# Side chains at a peptidase interface

The binder covered a surface with greasy helical side chains on one side and exposed strands, edged with arginines, on the other. That surface belonged to a peptidase S26 domain-containing protein from an Actinomycetota bacterium, and the binder was a 68-residue miniprotein. All structures and binding verdicts here came from computation, not experiment.

Target: MRIFDGVLRLFSIERARVKGPSMEPTLRDGQVIWVRMATEPISREHLEELRGRVVIIERDEMPGIYLIKRLEKVHGDLIWIEGDNKESDFGDLQHDSKKFDWLSRHTIKGFALRTFPRN

Starting binder: SLEDLPPIDTIVTRAQYERGSRELYRVGAEHGVEVAVELLAPADASGERVLVRIVVPEDVVPDRLRLV

The predicted pose of the binder on its target:
């Protein structure tokens, strides 16, 4: 039943399901969270407010694939994202800056409504 | 049911609150689903942004996004 999907978007809110273990123990596989999807590129000022937050990333290299990671570092227009699960070997599933290096701030497409502190 | 779902507390513009709450109650009434949205506080000195609490049944909101 999807009767409120359009209404929640008037508040810029969407429901999202986490897949995979990369954000454990903060977020578990299958966990549902509320997110805000940005309608405009993230400004540098907003980027500083997002430091340490859980962000949603879409890369031009993989359109339609949304990543959920922690915004670990900000350097000018560049961001460094990592999963909270610091296991050293995700192999082919390493979908963060350890694999693809620094990203443009424009790859941030949204963020979790809750802060989800790591500790 | 509303009892089973945590509320969504978030900051929105006053315009989003006004339009979104009107539509939320309209859709809820149309479908016989209990909903709520409450303005909790101003979120800035101007009052242009507000902290709101939104309550909707989880089972009527789809999983739109899959996050990896």

Each variant was made from, and compared with, the working design, the best one so far.

## 1. Positions 64 and 67

Binder arginine 64 was changed to glutamine and leucine 67 to isoleucine. The arginine had formed a salt bridge with target Glu14 and paired backbones with Arg15. The leucine had touched target Ala16, Ile56 and Ile68 and paired with Arg17 and Lys19.

Predicted binding was reduced. Gln64 only grazed Arg15, while Ile67 kept some packing but no backbone pairing. Either change could have loosened the binder's terminal strand.

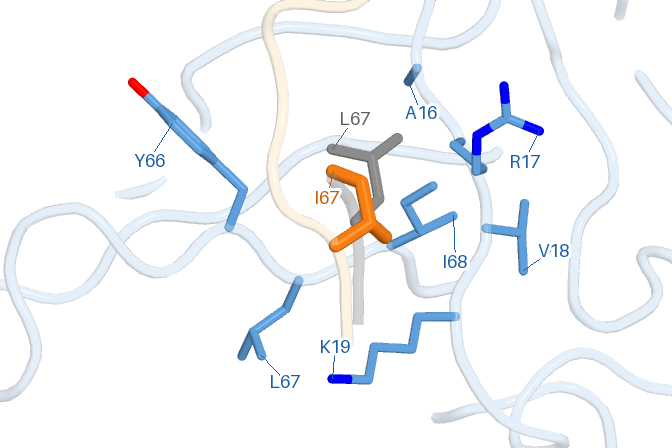
Leucine 67 to isoleucine near target Ala16, Tyr66 and Ile68, with the old side chain gray, the new one orange and target residues blue. These views use one predicted model apiece and draw its polar contacts as dashes; the description keeps to bonds found in a majority of the models.

## 2. Positions 27 and 60

Helical valine 27 became alanine, and loop valine 60 became lysine. Both had touched target Ile3 and Phe4, and Val27 also reached Val7.

Predicted affinity was higher, and this became the working design. Ala27 touched only Phe4, while Lys60 kept both partners, presumably through its hydrocarbon stem. The contacts did not explain the gain or assign it to either change.

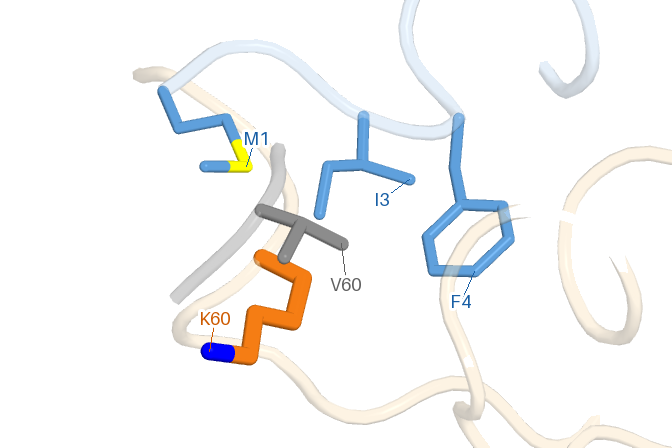
Valine 60 to lysine beside target Met1, Ile3 and Phe4.

## 3. Positions 33 and 51

This variant changed valine 33 to isoleucine and leucine 51 to glutamate. Val33 had rested against target Phe4; Leu51, in a binder strand, had no steady target partner.

A large predicted loss followed. Ile33 still met Phe4, and Glu51 stayed clear of the target. One possibility was that a charge replacing leucine disturbed the binder's own fold.

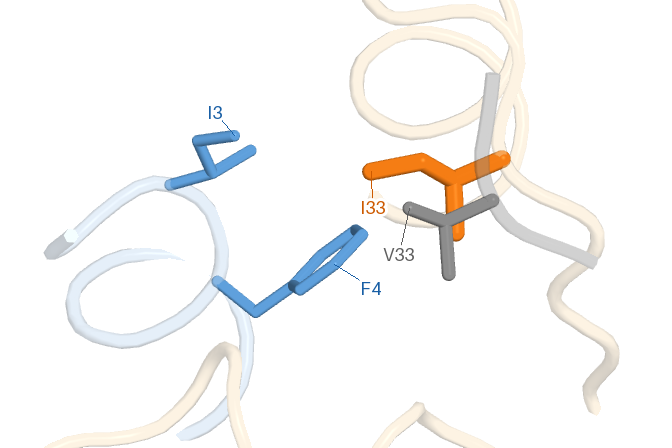
Valine 33 to isoleucine near target Ile3 and Phe4.

## 4. Positions 2 and 63

Leucine 2 to valine was paired with aspartate 63 to phenylalanine. Leu2 had made no lasting target contact, whereas Asp63 had formed salt bridges with target Arg15 and Arg17.

Predicted binding was weaker. Val2 brushed target Gly30 and Val32, and Phe63 lay against Ala16 and Arg17. The ring probably could not replace the attraction between an acid and these arginines.

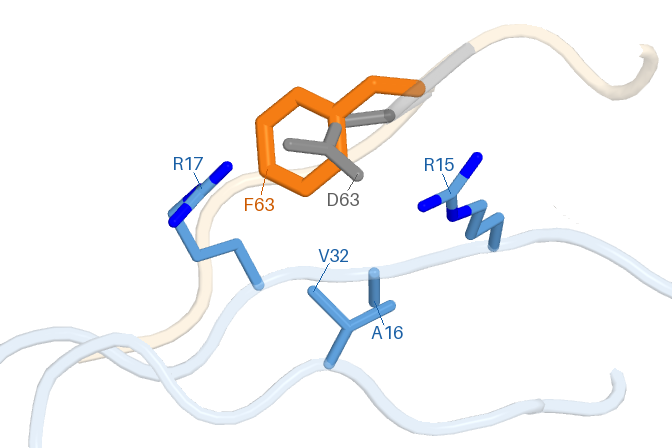
Aspartate 63 to phenylalanine among target Arg15, Ala16 and Arg17.

## 5. Positions 28 and 67

Glycine 28 was changed to serine and leucine 67 to lysine. The helical glycine had skimmed target Phe4, and the leucine had lain against target Ala16, Ile56 and Ile68.

Predicted affinity was much lower. Neither new residue held a steady contact, and the binder's helix lost contacts with Phe4, Val7 and Ser12. A charge likely suited the leucine's greasy site poorly, though serine may have contributed.

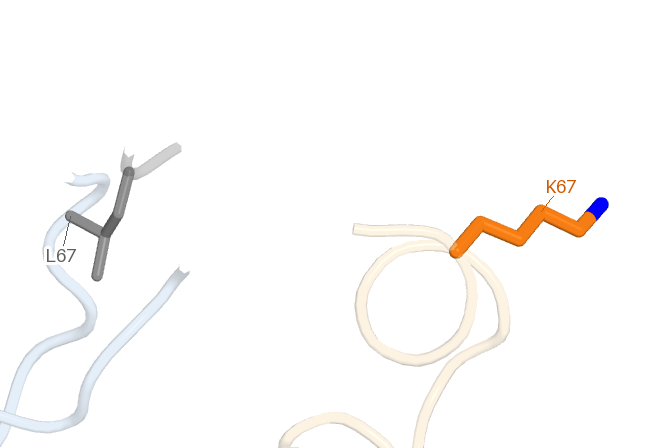
Leucine 67 to lysine, with the old binder laid onto the new pose and no target residue near enough to draw.

## 6. Positions 24 and 61

Leucine 24 became tyrosine and valine 61 became glutamate. Leu24 had covered target Phe4 and Val7. Val61 had nestled against Leu8, Arg15 and Trp34, with a backbone hydrogen bond to Arg15.

Predicted binding was sharply reduced. Tyr24 kept both partners, but Glu61 left the site and only grazed target Arg2. This suggested that the largely hydrophobic niche would not accept a carboxylate.

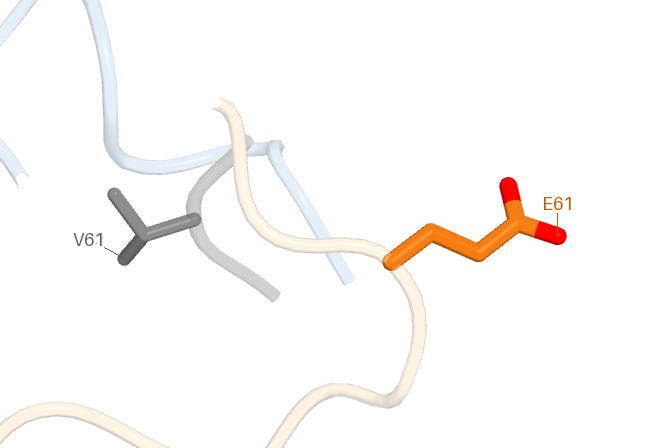
Valine 61 to glutamate, with the old binder laid onto the new pose and no target residue within drawing range.

## 7. Position 8

Isoleucine 8, in the binder's first strand, was changed to asparagine. It had touched target Ile13 and Trp34.

The predicted loss was large, and the complex could no longer be modelled reliably. Asparagine is similar in size but polar, so this patch probably needed a hydrophobic partner.

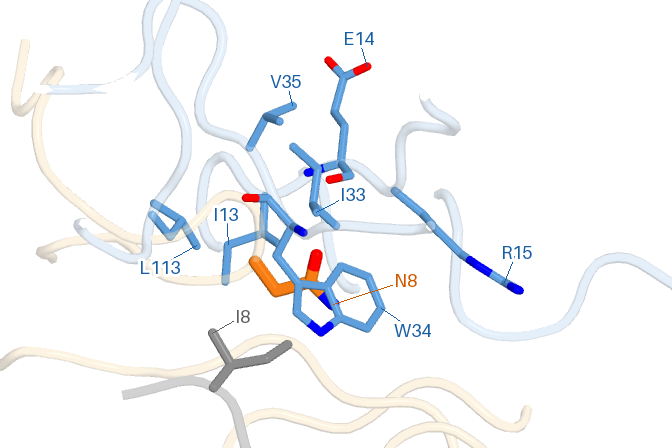
Isoleucine 8 to asparagine near target Ile13 and Trp34, with the variant laid onto the earlier pose.

## 8. Positions 36 and 56

The changes were alanine 36 to glycine and valine 56 to isoleucine. Ala36 had no regular target contact; Val56, in a loop, had touched target Leu8 and Trp34.

Predicted binding was improved, and both changes entered the working design. Gly36 remained off the interface, while Ile56 reached Phe4. The extra carbon may have filled space there, although some contacts with target Phe11 and Ile13 disappeared and neither change was tried alone.

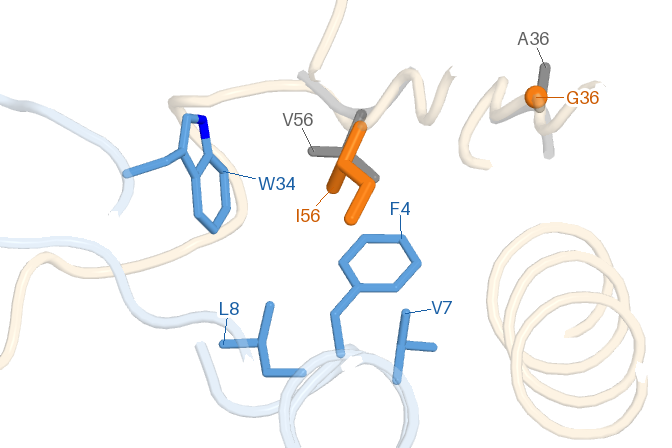
Valine 56 to isoleucine, made with alanine 36 to glycine, near target Phe4, Leu8 and Trp34.

## 9. Position 58

Glutamate 58 was changed to proline. Its backbone had hydrogen-bonded to target Arg15.

Predicted binding was far weaker. The hydrogen bond survived, but binder Asp63 no longer lay against Arg15. Proline removed a negative charge near that arginine and may also have constrained the loop unfavorably.

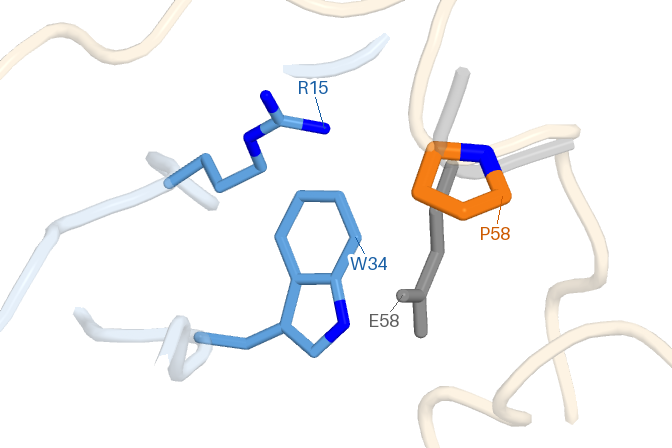
Glutamate 58 to proline beside target Arg15 and Trp34.

## 10. Positions 24 and 58

Leucine 24 to glutamate accompanied glutamate 58 to tyrosine. The leucine had met target Phe4 and Val7, and the glutamate's backbone had bonded to Arg15.

The result was a large predicted loss. Tyr58 kept that bond and leaned on Arg15 and Val32, but Glu24 lost its partners, and binder Gln16 and Ala27 lost contacts too. Placing an acid against the greasy helix and removing one near Arg15 could both have hurt.

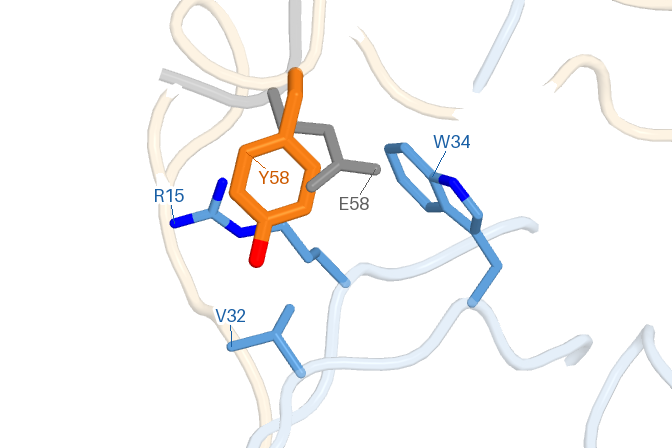
Glutamate 58 to tyrosine near target Arg15, Val32 and Trp34.

## 11. Position 33

Valine 33 to isoleucine was now tried alone. The loop valine had touched target Phe4.

This gave a predicted gain and a new working design. Ile33 reached Ile3 as well as Phe4, plausibly covering more hydrophobic surface. The result pointed to Glu51 as the problem in variant 3, although the working design had changed in between.

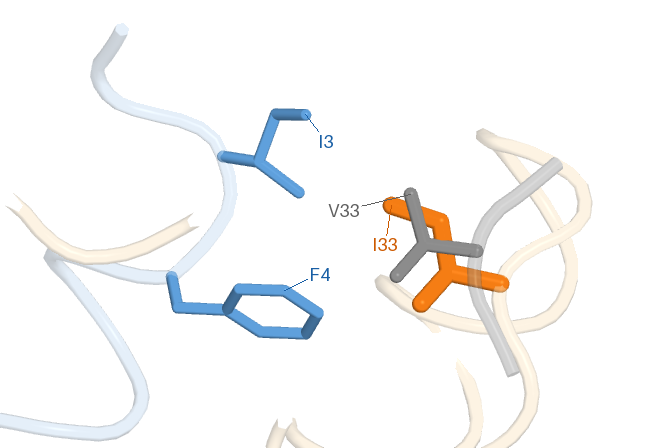
Valine 33 to isoleucine beside target Ile3 and Phe4.

## 12. Position 56

Binder isoleucine 56, which had contacted target Phe4 and Trp34, was changed to phenylalanine.

Predicted affinity was lower, even though Phe56 kept both partners and added Leu8. The rigid ring may have been too bulky for a space that accommodated a branched aliphatic chain.

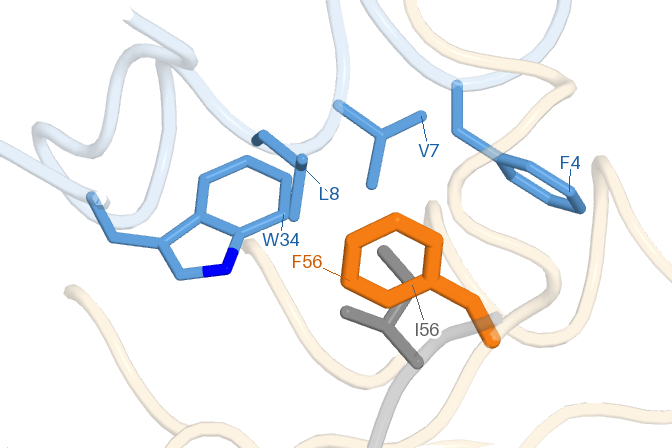
Isoleucine 56 to phenylalanine among target Phe4, Val7, Leu8 and Trp34.

## 13. Positions 10 and 65

Threonine 10 became valine and leucine 65 became proline. Thr10 had hydrogen-bonded to target Arg36. Leu65 had touched Glu14, Ala16, Met37 and Tyr66 and paired backbones with Arg17.

Predicted binding was greatly reduced, and no trustworthy arrangement of the complex emerged. Valine lacks threonine's hydroxyl, and proline lacks the backbone NH used in strand pairing, so either could have broken an anchor.

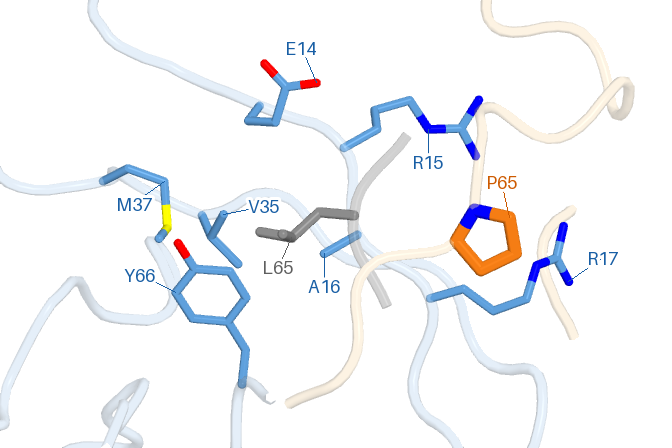
Leucine 65 to proline near target Ala16, Arg17, Met37 and Tyr66, with the variant laid onto the earlier pose.

## 14. Positions 63 and 64

Aspartate 63 was changed to glutamine and arginine 64 to isoleucine. Asp63 had formed a salt bridge with target Arg17. Arg64, though close to the like charge of Arg2, had bridged to Asp5 and paired backbones with Arg15.

Predicted affinity fell steeply. Both replacements made only glancing contacts, and binder Glu58 lost a salt bridge to Arg15. The loop had probably relied on complementary charges to stay seated.

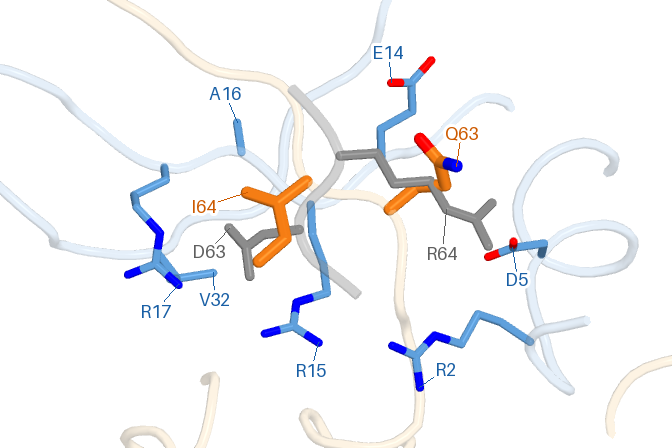
Aspartate 63 to glutamine and arginine 64 to isoleucine near target Arg2, Asp5, Arg15 and Arg17.

## 15. Positions 11 and 61

Isoleucine 11 to threonine was combined with valine 61 to phenylalanine. Ile11 had bonded through its backbone to target Arg36, and Val61 had sat among Phe4, Leu8, Arg15 and Trp34.

Predicted binding was much weaker. Thr11 kept its bond, but Phe61 merely brushed Arg15, and binder Ile33 and Ile56 lost contacts. With variant 6, this suggested that the niche required small size as well as hydrophobicity, though neither variant isolated position 61.

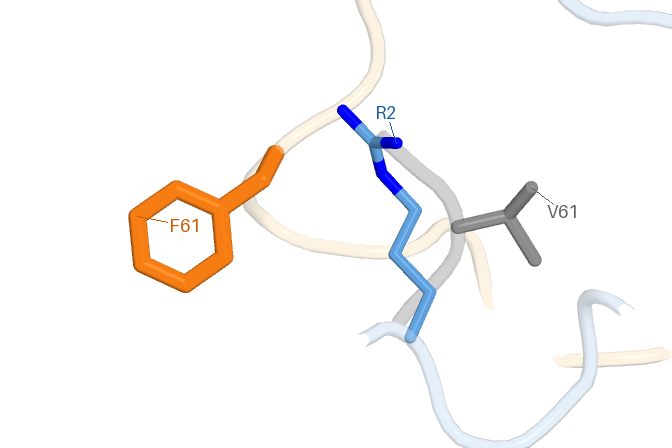
Valine 61 to phenylalanine, with the old binder laid onto the new pose and target Arg2 drawn.

## 16. Position 58

Glutamate 58 was changed to asparagine. In this working design it had met target Arg15 through packing, a salt bridge and a backbone hydrogen bond.

The outcome was a predicted loss. Asn58 retained only the backbone bond. All three replacements here had kept that bond and fared worse, suggesting that the acidic side chain itself mattered.

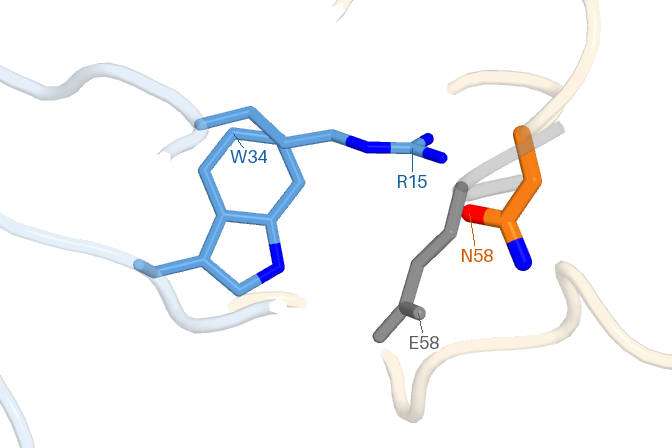
Glutamate 58 to asparagine beside target Arg15 and Trp34.

## What the predictions favored

The best design was variant 11, carrying Ala27, Ile33, Gly36, Ile56 and Lys60. Its predicted binding was far stronger than the starting binder's, and its interface was modelled with confidence.

Final binder: SLEDLPPIDTIVTRAQYERGSRELYRAGAEHGIEVGVELLAPADASGERVLVRIVIPEDKVPDRLRLV

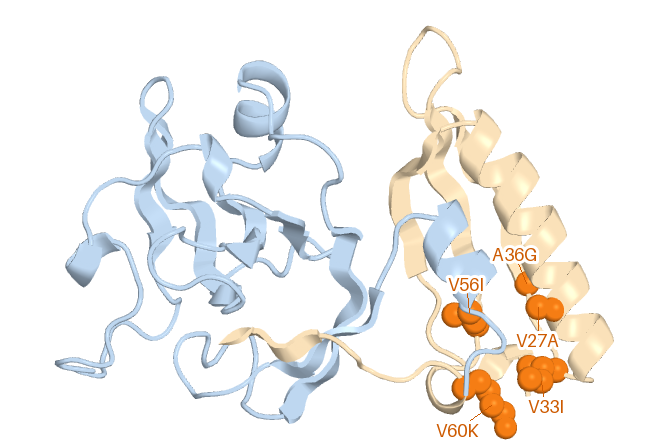
The final complex, with the target pale blue, the binder pale orange and side chains that differ from the start as orange spheres.

Against target Ile3, Phe4, Val7, Leu8 and Trp34, the predictions favored well-fitted aliphatic side chains: isoleucine at binder positions 8, 33 and 56, leucine at 24 and valine at 61. Around target Arg15 and Arg17 they favored acids at binder positions 58 and 63, with Arg64 facing target Asp5. Binder Leu65 and Leu67 combined hydrophobic contact with strand pairing, while Thr10 held target Arg36.

The evidence was clearest at positions 8, 33, 56 and 58, which were changed alone. Overall, the predictions argued against polar or charged groups at the greasy sites, rings at 56 or 61, proline at 58 or 65, and removal of the loop's complementary charges.